# A nanobody against a bacterial methylated-DNA–protein-cysteine methyltransferase

The target is a bacterial methylated-DNA–[protein]-cysteine S-methyltransferase, possibly one domain of it, and the binder is a 119-residue nanobody. All structures and binding effects here are model predictions, and experiments might show something different.

Target sequence: MKLDKNIKIRPFAEQVYQITKKIKVGQVATYRQIAQAIGKPLAARAVGQVLHNNPFAPQVPCHRVIKSDGRLGGFARGSKKKLSLLRQEGIIIKNNSLDLNKYQAKL

Starting nanobody: QVQLVESGGGLVQAGGSLRLSCAASGYSISTYPMGWYRQAPGKERELVAGIGKSGIFTYYADSVKGRFTISRDNAKNTVYLQMNSLKPEDTAVYYCAALEPGGGRPAYWGQGTQVTVSS

This is the structural model for those sequences.
Amino acid sequence: MKLDKNIKIRPFAEQVYQITKKIKVGQVATYRQIAQAIGKPLAARAVGQVLHNNPFAPQVPCHRVIKSDGRLGGFARGSKKKLSLLRQEGIIIKNNSLDLNKYQAKL
Amino acid sequence: QVQLVESGGGLVQAGGSLRLSCAASGYSISTYPMGWYRQAPGKERELVAGIGKSGIFTYYADSVKGRFTISRDNAKNTVYLQMNSLKPEDTAVYYCAALEPGGGRPAYWGQGTQVTVSS
Repeated sequence: MKLDKNIKIRPFAEQVYQITKKIKVGQVATYRQIAQAIGKPLAARAVGQVLHNNPFAPQVPCHRVIKSDGRLGGFARGSKKKLSLLRQEGIIIKNNSLDLNKYQAKL
Repeated sequence: QVQLVESGGGLVQAGGSLRLSCAASGYSISTYPMGWYRQAPGKERELVAGIGKSGIFTYYADSVKGRFTISRDNAKNTVYLQMNSLKPEDTAVYYCAALEPGGGRPAYWGQGTQVTVSS
């Protein structure tokens, strides 16, 4: 493999996508978890901006990324679509919130 | 007048290989993340491989991981899909696409190239 001298510096956005694709159906993660997993624990807002523009949705499942308080947060294709996708995956959502203890993935 | 033109499809025996090419004109592919979709008869079009603008991030559907490799050559304005260890289940029309921020419908589609894998 010829990656040693052609290894490209991974852009922040692509690091976010790589971590986000690990979130399985029926699970969620927080923006803070993703920021921590890429080694930039103060970057949760920047993670949110990257996921808002995710061109690989929903296969890179940005709809599974929520706020640390359990609220769903924003979504590029609208908050109603995010809610619908999470419910189709078996996640119980009340008042735009879910139980992180029940659904939070380990990254 | 953006155009994406796929080539390299055809008939191949199971276990064989094909390399698909997607030549772009009317824009530079360096400005878009790119993807390969496929559509089998009676099924919805699905993203099977994606590649970020830098070429470092790649996505593969579980059904093709380890067998397919997406790559891009920005100097040739072309995206490739190397398909190895082909299975009859890979039979589909394969489409190249330029992906949009936020997901959903791609900005541009190719016309598609047929891949048929015989057992």

Residues are numbered sequentially along each chain, not by an antibody scheme.

The nanobody's CDR2 lies along a target helix. Its Phe57 packs against the target's Glu14, Tyr17, Gln18, Lys21, Phe56 and Val60, while its Ile56 rests on Arg10. Binder residues Lys53, Ser54 and Phe57 hydrogen-bond to Glu14, and Thr58 to Lys21.

The other loops meet the target's Asn53–Phe56 stretch. Pro33 of CDR1 and Leu99 and Pro101 of CDR3 pack there, and Gly102 and Gly103 make backbone hydrogen bonds. The binder's Tyr59 and framework Leu47 lean on target Gln59.

## The loops around the target's Asn53–Phe56 stretch

Round 1 introduces G52T and G103S, and the variant ranks worse than the starting design. Binder Gly52 only grazes the target's Glu14 and Phe56, while Gly103 bonds backbone to backbone with Asn54. The variant has no reliable pose, so its contacts cannot be read and neither mutation can be singled out.

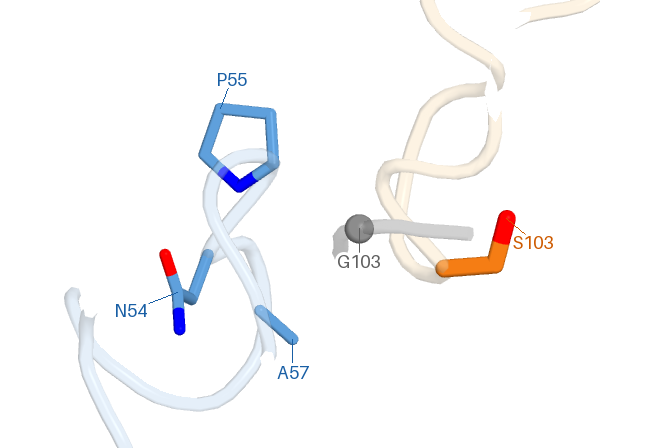
G103S near target Asn54, Pro55 and Ala57, with the old side chain in gray, the new one in orange and target residues in blue. The close-ups each come from a single predicted structure, whose polar contacts are dashed; the text follows the consensus of the predictions, so the two can differ.

Round 2 pairs P33M with F57K and is predicted to impair binding. The model no longer places the nanobody with confidence. Lysine puts a charge where the binder's Phe57 ring lies among largely nonpolar surfaces, and methionine may be too long for Pro33's spot on target Pro55 and Phe56.

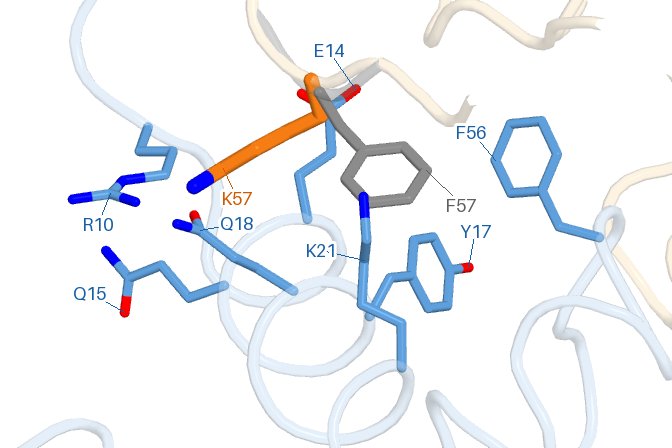
F57K, laid onto the earlier design's pose, with target Glu14, Tyr17, Gln18, Lys21 and Phe56.

In round 3, P101T with G103S is inferior by the score. Binder Pro101 packs on target Asn53, and its ring may help shape CDR3 for the neighbouring backbone bonds. With the pose uncertain, that remains an inference.

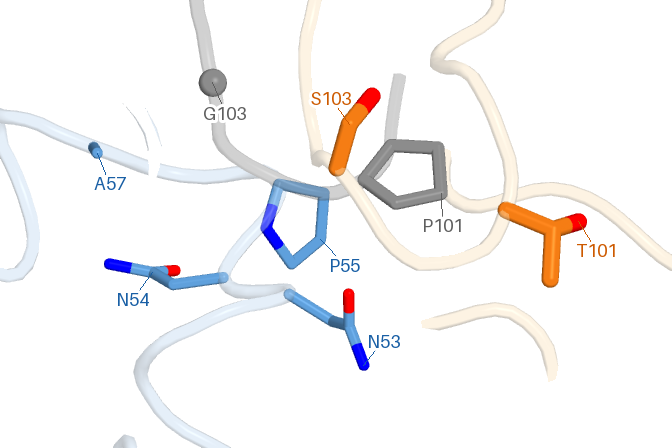
G103S and P101T, laid onto the earlier design's pose, beside target Asn53, Asn54 and Pro55.

Round 4 tries P101A and G102S, leaving the nanobody less likely to bind, by the model. Its Gly102 pairs with the backbone of target Asn53 and Asn54. Replacing both proline and glycine could change the turn that presents those bonds, though no dependable pose shows this.

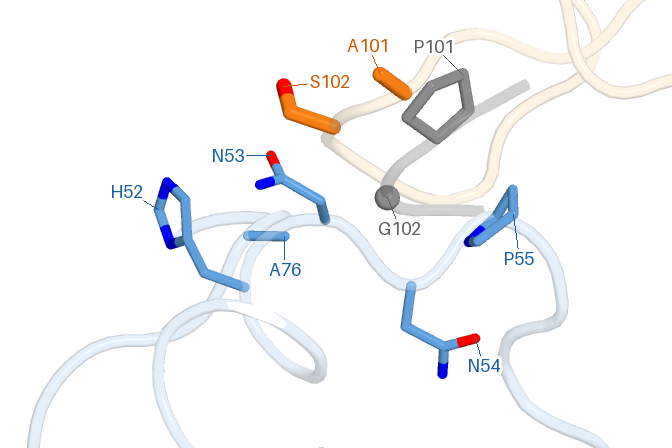
G102S and P101A next to target His52, Asn53, Asn54 and Pro55.

P33L and P101D, in round 5, also rank worse, again without a settled pose. Leucine adds bulk against the target's Pro55 and Phe56, and aspartate replaces the ring on Asn53 with a charge. The starting design remains the best design so far.

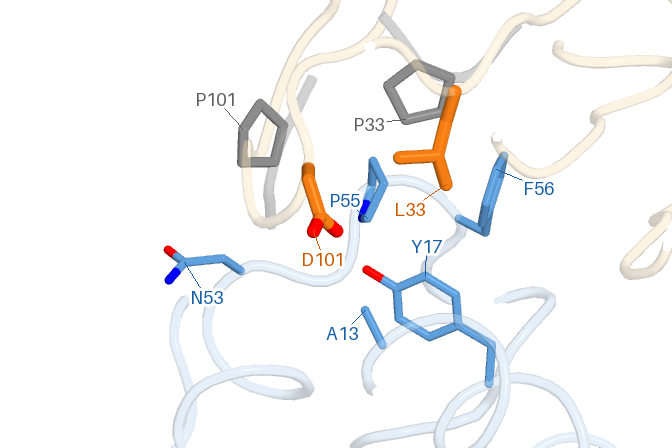
P33L and P101D with target Asn53, Pro55 and Phe56.

## CDR2 and the target helix

Round 6 combines G55I and Y59N, which are predicted to impair binding. Binder Gly55 has no lasting target contact, but may let CDR2 turn in a way that branched isoleucine resists. Asparagine gives up the ring that covers target Gln59. The resulting pose is too uncertain to test either idea.

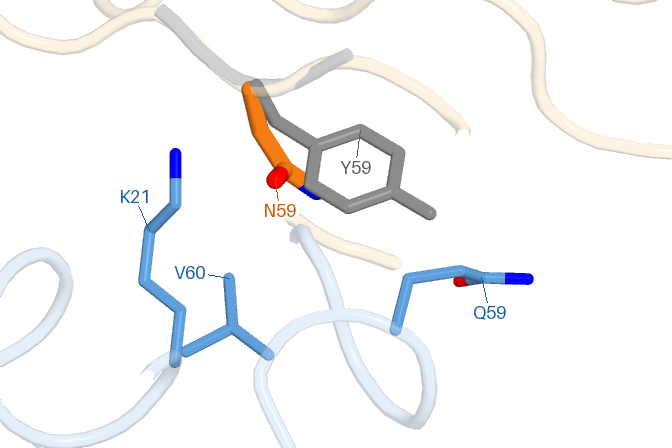
Y59N, laid onto the earlier design's pose, near target Lys21, Gln59 and Val60.

Round 7, with G52Q and E100G, is inferior by the score and yields no trustworthy pose. Binder Gly52 and Glu100 each only brush the target, so lost contacts explain little. Glutamine may lack room beside target Glu14 and Phe56, or the extra glycine may loosen CDR3.

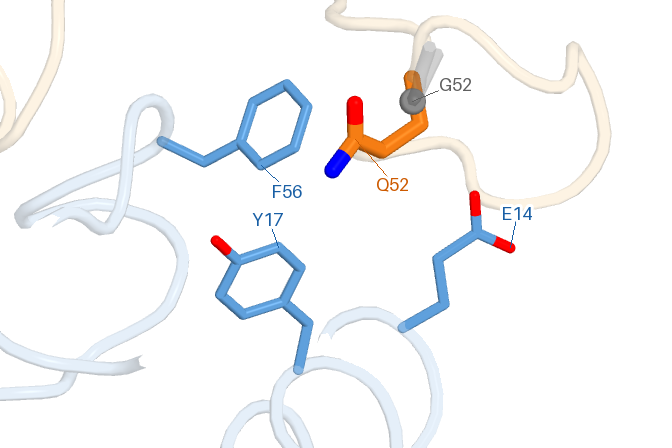
G52Q beside target Glu14, Tyr17 and Phe56.

Round 8 brings I56W and G103S, and the variant ranks far better. Where Ile56 reached only the target's Arg10, Trp56 spreads over Lys8, Arg10, Glu14, Gln15 and Gln18, and adds a backbone hydrogen bond to Glu14. A broad indole ring suits the aliphatic stems of these long polar side chains. Ser103 loses glycine's bond to Asn54 and makes no steady contact, so tryptophan is the likelier source of the gain, although it is not tested alone. Both mutations are carried forward.

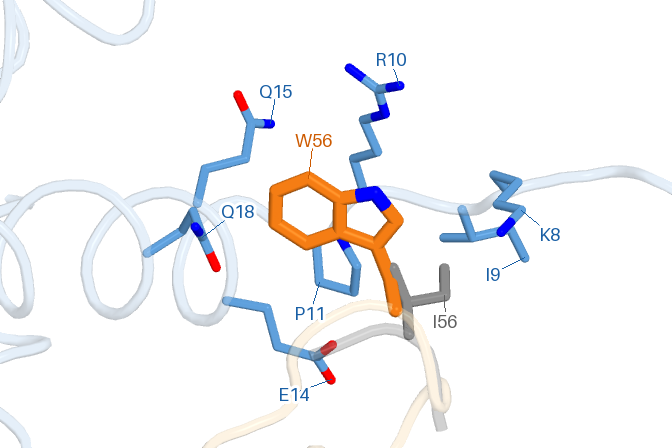
I56W among target Lys8, Arg10, Glu14, Gln15 and Gln18.

In round 9, G52A and F57I make the nanobody much less likely to bind, by the model, than the best design so far. No firm pose emerges. Isoleucine is hydrophobic but probably cannot fill the flat ring's space between the target helix and Phe56, and even alanine may crowd binder position 52.

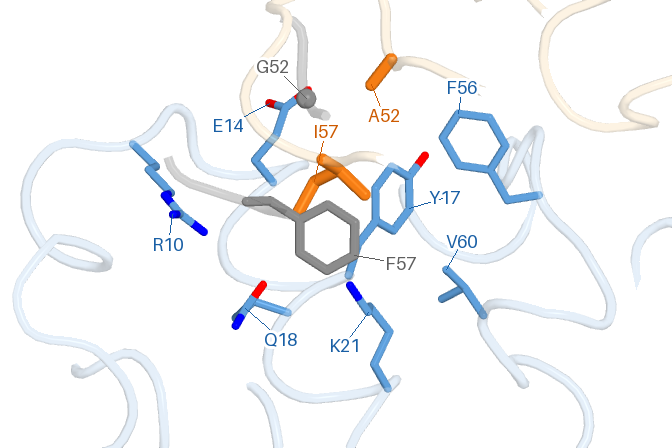
F57I and G52A with target Glu14, Tyr17, Gln18, Lys21, Phe56 and Val60.

Round 10 tests I51Y and K53E, which are far inferior by the score and leave the pose unresolved. Binder Lys53 bonds through its backbone to target Glu14, and a glutamate there could be repelled by that acid. Ile51 hardly meets target Phe56, so a bulky tyrosine might instead disturb the base of CDR2.

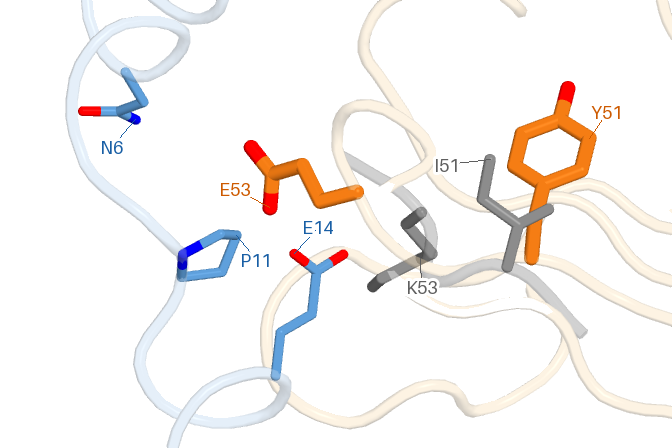
K53E and I51Y with target Asn6, Pro11 and Glu14.

G52E and S54P, in round 11, are predicted to impair binding severely, and the model finds no convincing placement. Binder Ser54 packs on target Pro11 and bonds to Glu14 through both backbone and side chain. Proline has neither an amide hydrogen nor a hydroxyl to donate, and Glu52 would bring bulk and like charge toward Glu14.

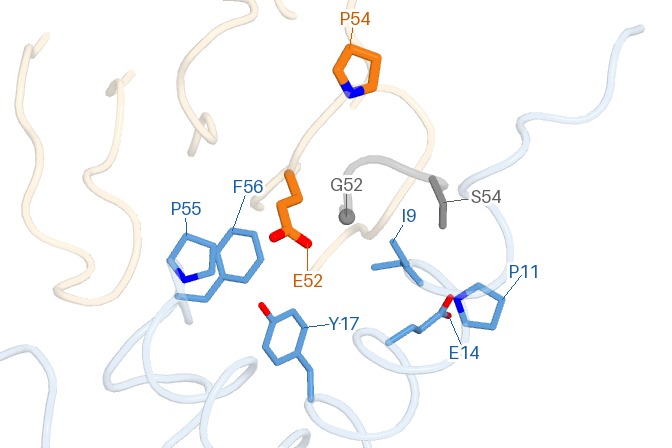
G52E and S54P near target Pro11, Glu14, Tyr17 and Phe56.

## The Pro55–Phe56 patch and the flanks of CDR2

Round 12 makes P33A and E100S, a pair predicted to improve binding. Binder Ala33 packs on target Pro55 and Phe56 as proline did, and Ser100, like glutamate, only skims the target loop. The contacts do not explain the gain, though a small residue at 33 seems to fit where methionine and leucine may not. Both mutations join the best design so far.

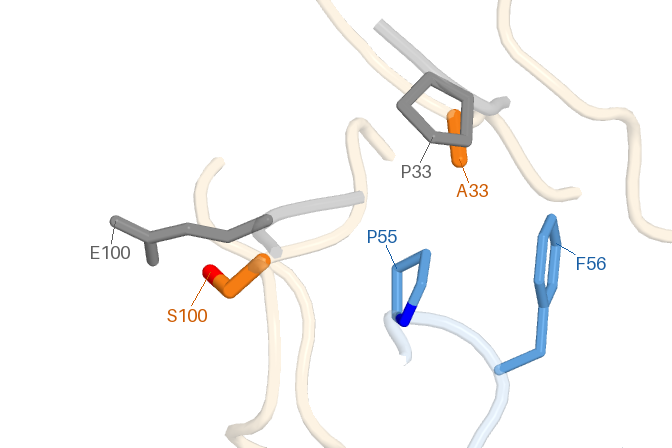
P33A and E100S with target Pro55 and Phe56.

With S54R and L99I, round 13 ranks far worse. Binder Arg54 keeps the packing on target Pro11 and the backbone bond to Glu14, but loses serine's side-chain bond despite its complementary charge. Ile99 still meets Pro55 and Phe56, and Trp56 gains contact with Pro11. The missing hydroxyl is a plausible cause, although the change at 99 may contribute.

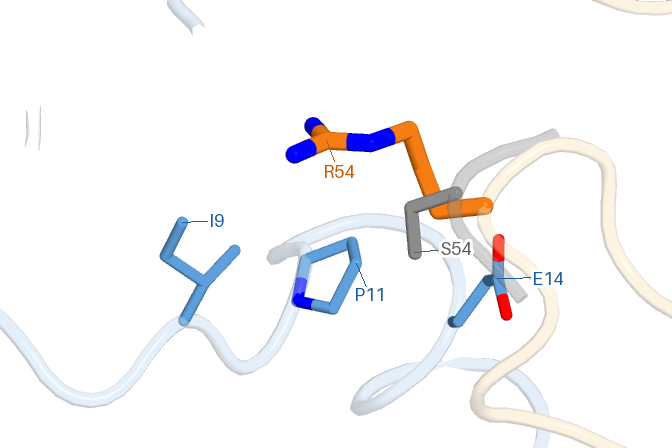
S54R beside target Ile9, Pro11 and Glu14.

Round 14 applies I51Q and L99F and is far inferior by the score. Binder Gln51 stays marginal to target Phe56, and Phe99 covers Pro55 and Phe56 as leucine did. Further along CDR3, however, Pro101 leaves target Asn53 and Gly102 loses its backbone bond to Asn54. The larger ring may be pushing the loop away.

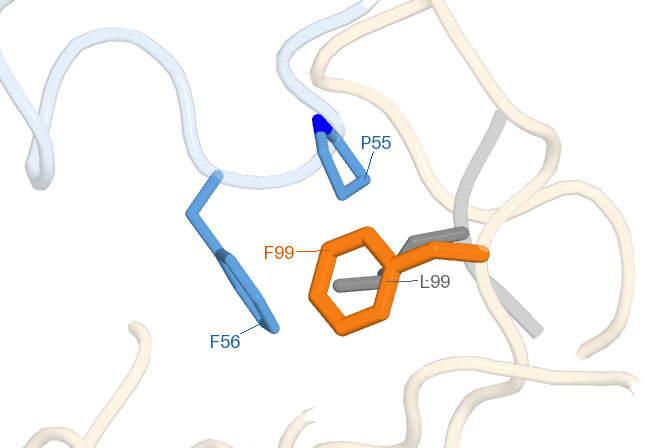
L99F against target Pro55 and Phe56.

In round 15, T58N and S100T leave the design less likely to bind, by the model. Binder Asn58 retains the backbone bond to target Lys21, and Thr100 brushes Asn54 and Pro55 as serine did. These unchanged contacts offer no explanation.

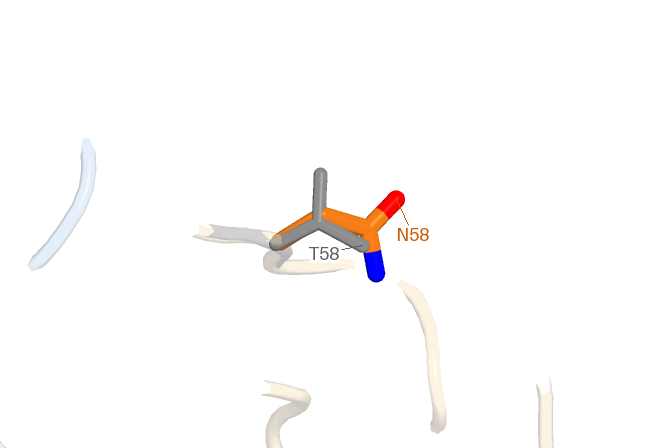
T58N, with no target residue close enough to be drawn.

## The ring side chains of CDR2 and CDR3

Round 16 exchanges two aromatics, W56Y and Y59H, and ranks far worse. Binder Tyr56 keeps the target's Arg10, Glu14 and Gln15 but no longer reaches Gln18, and Leu99 loses Pro55. His59 stays on Gln59 and adds packing and a hydrogen bond to Lys21. Those additions do not rescue the variant, which suggests that coverage by the larger rings matters more.

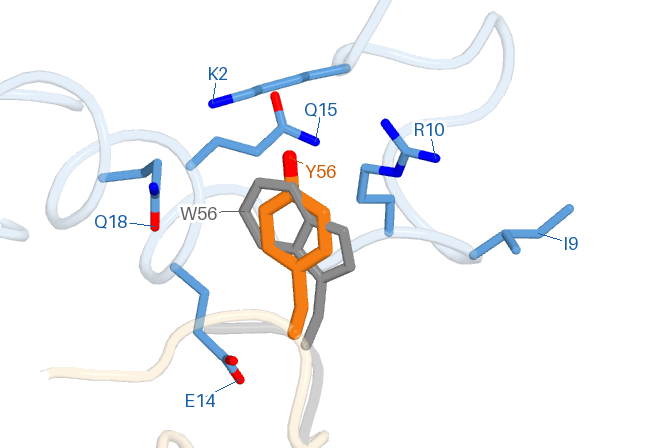
W56Y with target Arg10, Glu14, Gln15 and Gln18.

F57M and T58K, in round 17, are predicted to impair binding greatly, with no secure pose. Flexible methionine may be a poor substitute for the binder's broadly packed Phe57 ring. Lys58 would also put a positive charge at the position whose backbone bonds to target Lys21.

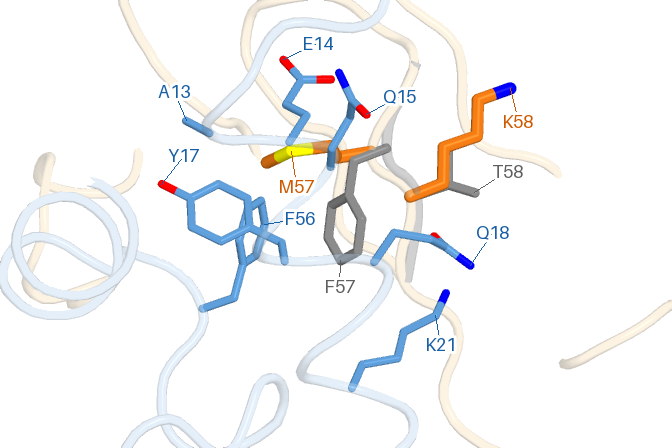
F57M and T58K, laid onto the earlier design's pose, near target Glu14, Tyr17, Gln18, Lys21 and Phe56.

Round 18 joins Y59N to P101F, and the result is far inferior by the score. It removes the binder's tyrosine from target Gln59 and its proline from Asn53. The pose is again uncertain, but phenylalanine, like the other replacements at 101, cannot restrain the backbone as proline does.

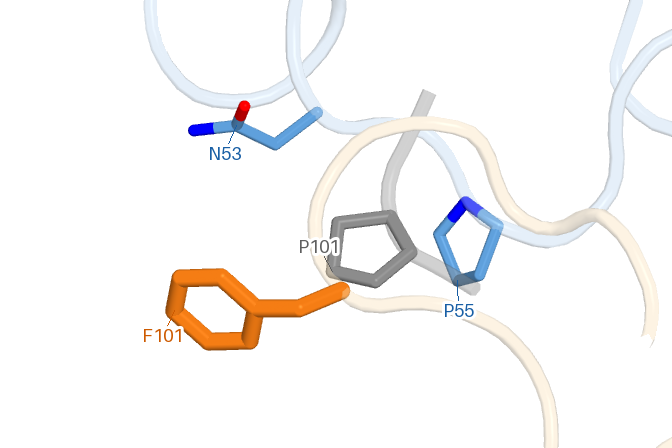
P101F, laid onto the earlier design's pose, beside target Asn53 and Pro55.

## The resulting complex

The best design overall comes from round 12 and carries P33A, I56W, E100S and G103S. It ranks far better than the start, and its interface is predicted with confidence.

Final nanobody: QVQLVESGGGLVQAGGSLRLSCAASGYSISTYAMGWYRQAPGKERELVAGIGKSGWFTYYADSVKGRFTISRDNAKNTVYLQMNSLKPEDTAVYYCAALSPGSGRPAYWGQGTQVTVSS

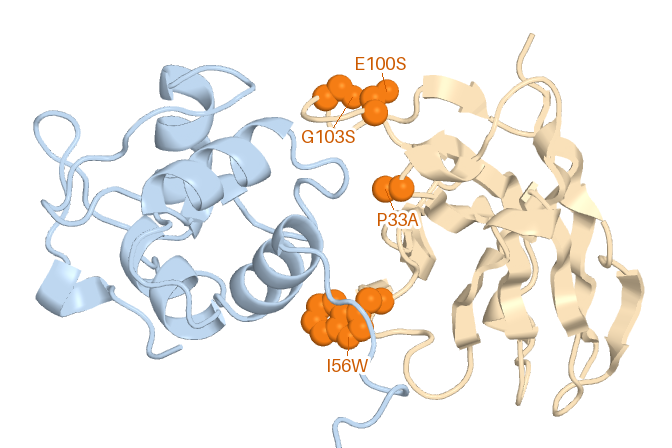
The whole final complex, with the target in pale blue, the binder in pale orange and side chains that differ from the start as orange spheres.

## What this target wants from a binder

Every round changes two residues, so preferences at single positions are inferences. The predictions favor an interface carried by CDR2, with a broad tryptophan at binder position 56 across the target's Arg10, Glu14, Gln15 and Gln18, and phenylalanine at 57 between the helix and target Phe56. They also favor a small hydrogen-bond donor, serine, at 54 for target Glu14, and tyrosine at 59 on Gln59.

Against the target's Pro55 and Phe56, the predictions favor a small alanine at binder position 33 and leucine at 99. They favor keeping Pro101 and Gly102 to hold CDR3 on target Asn53 and Asn54, while the backbone bond from binder position 103 appears dispensable.

The changes to avoid, by these predictions, are any side chain at binder position 52, bulk at 33 or 99, acids near target Glu14, smaller or nonaromatic residues at 56, 57 and 59, and loss of the proline at 101.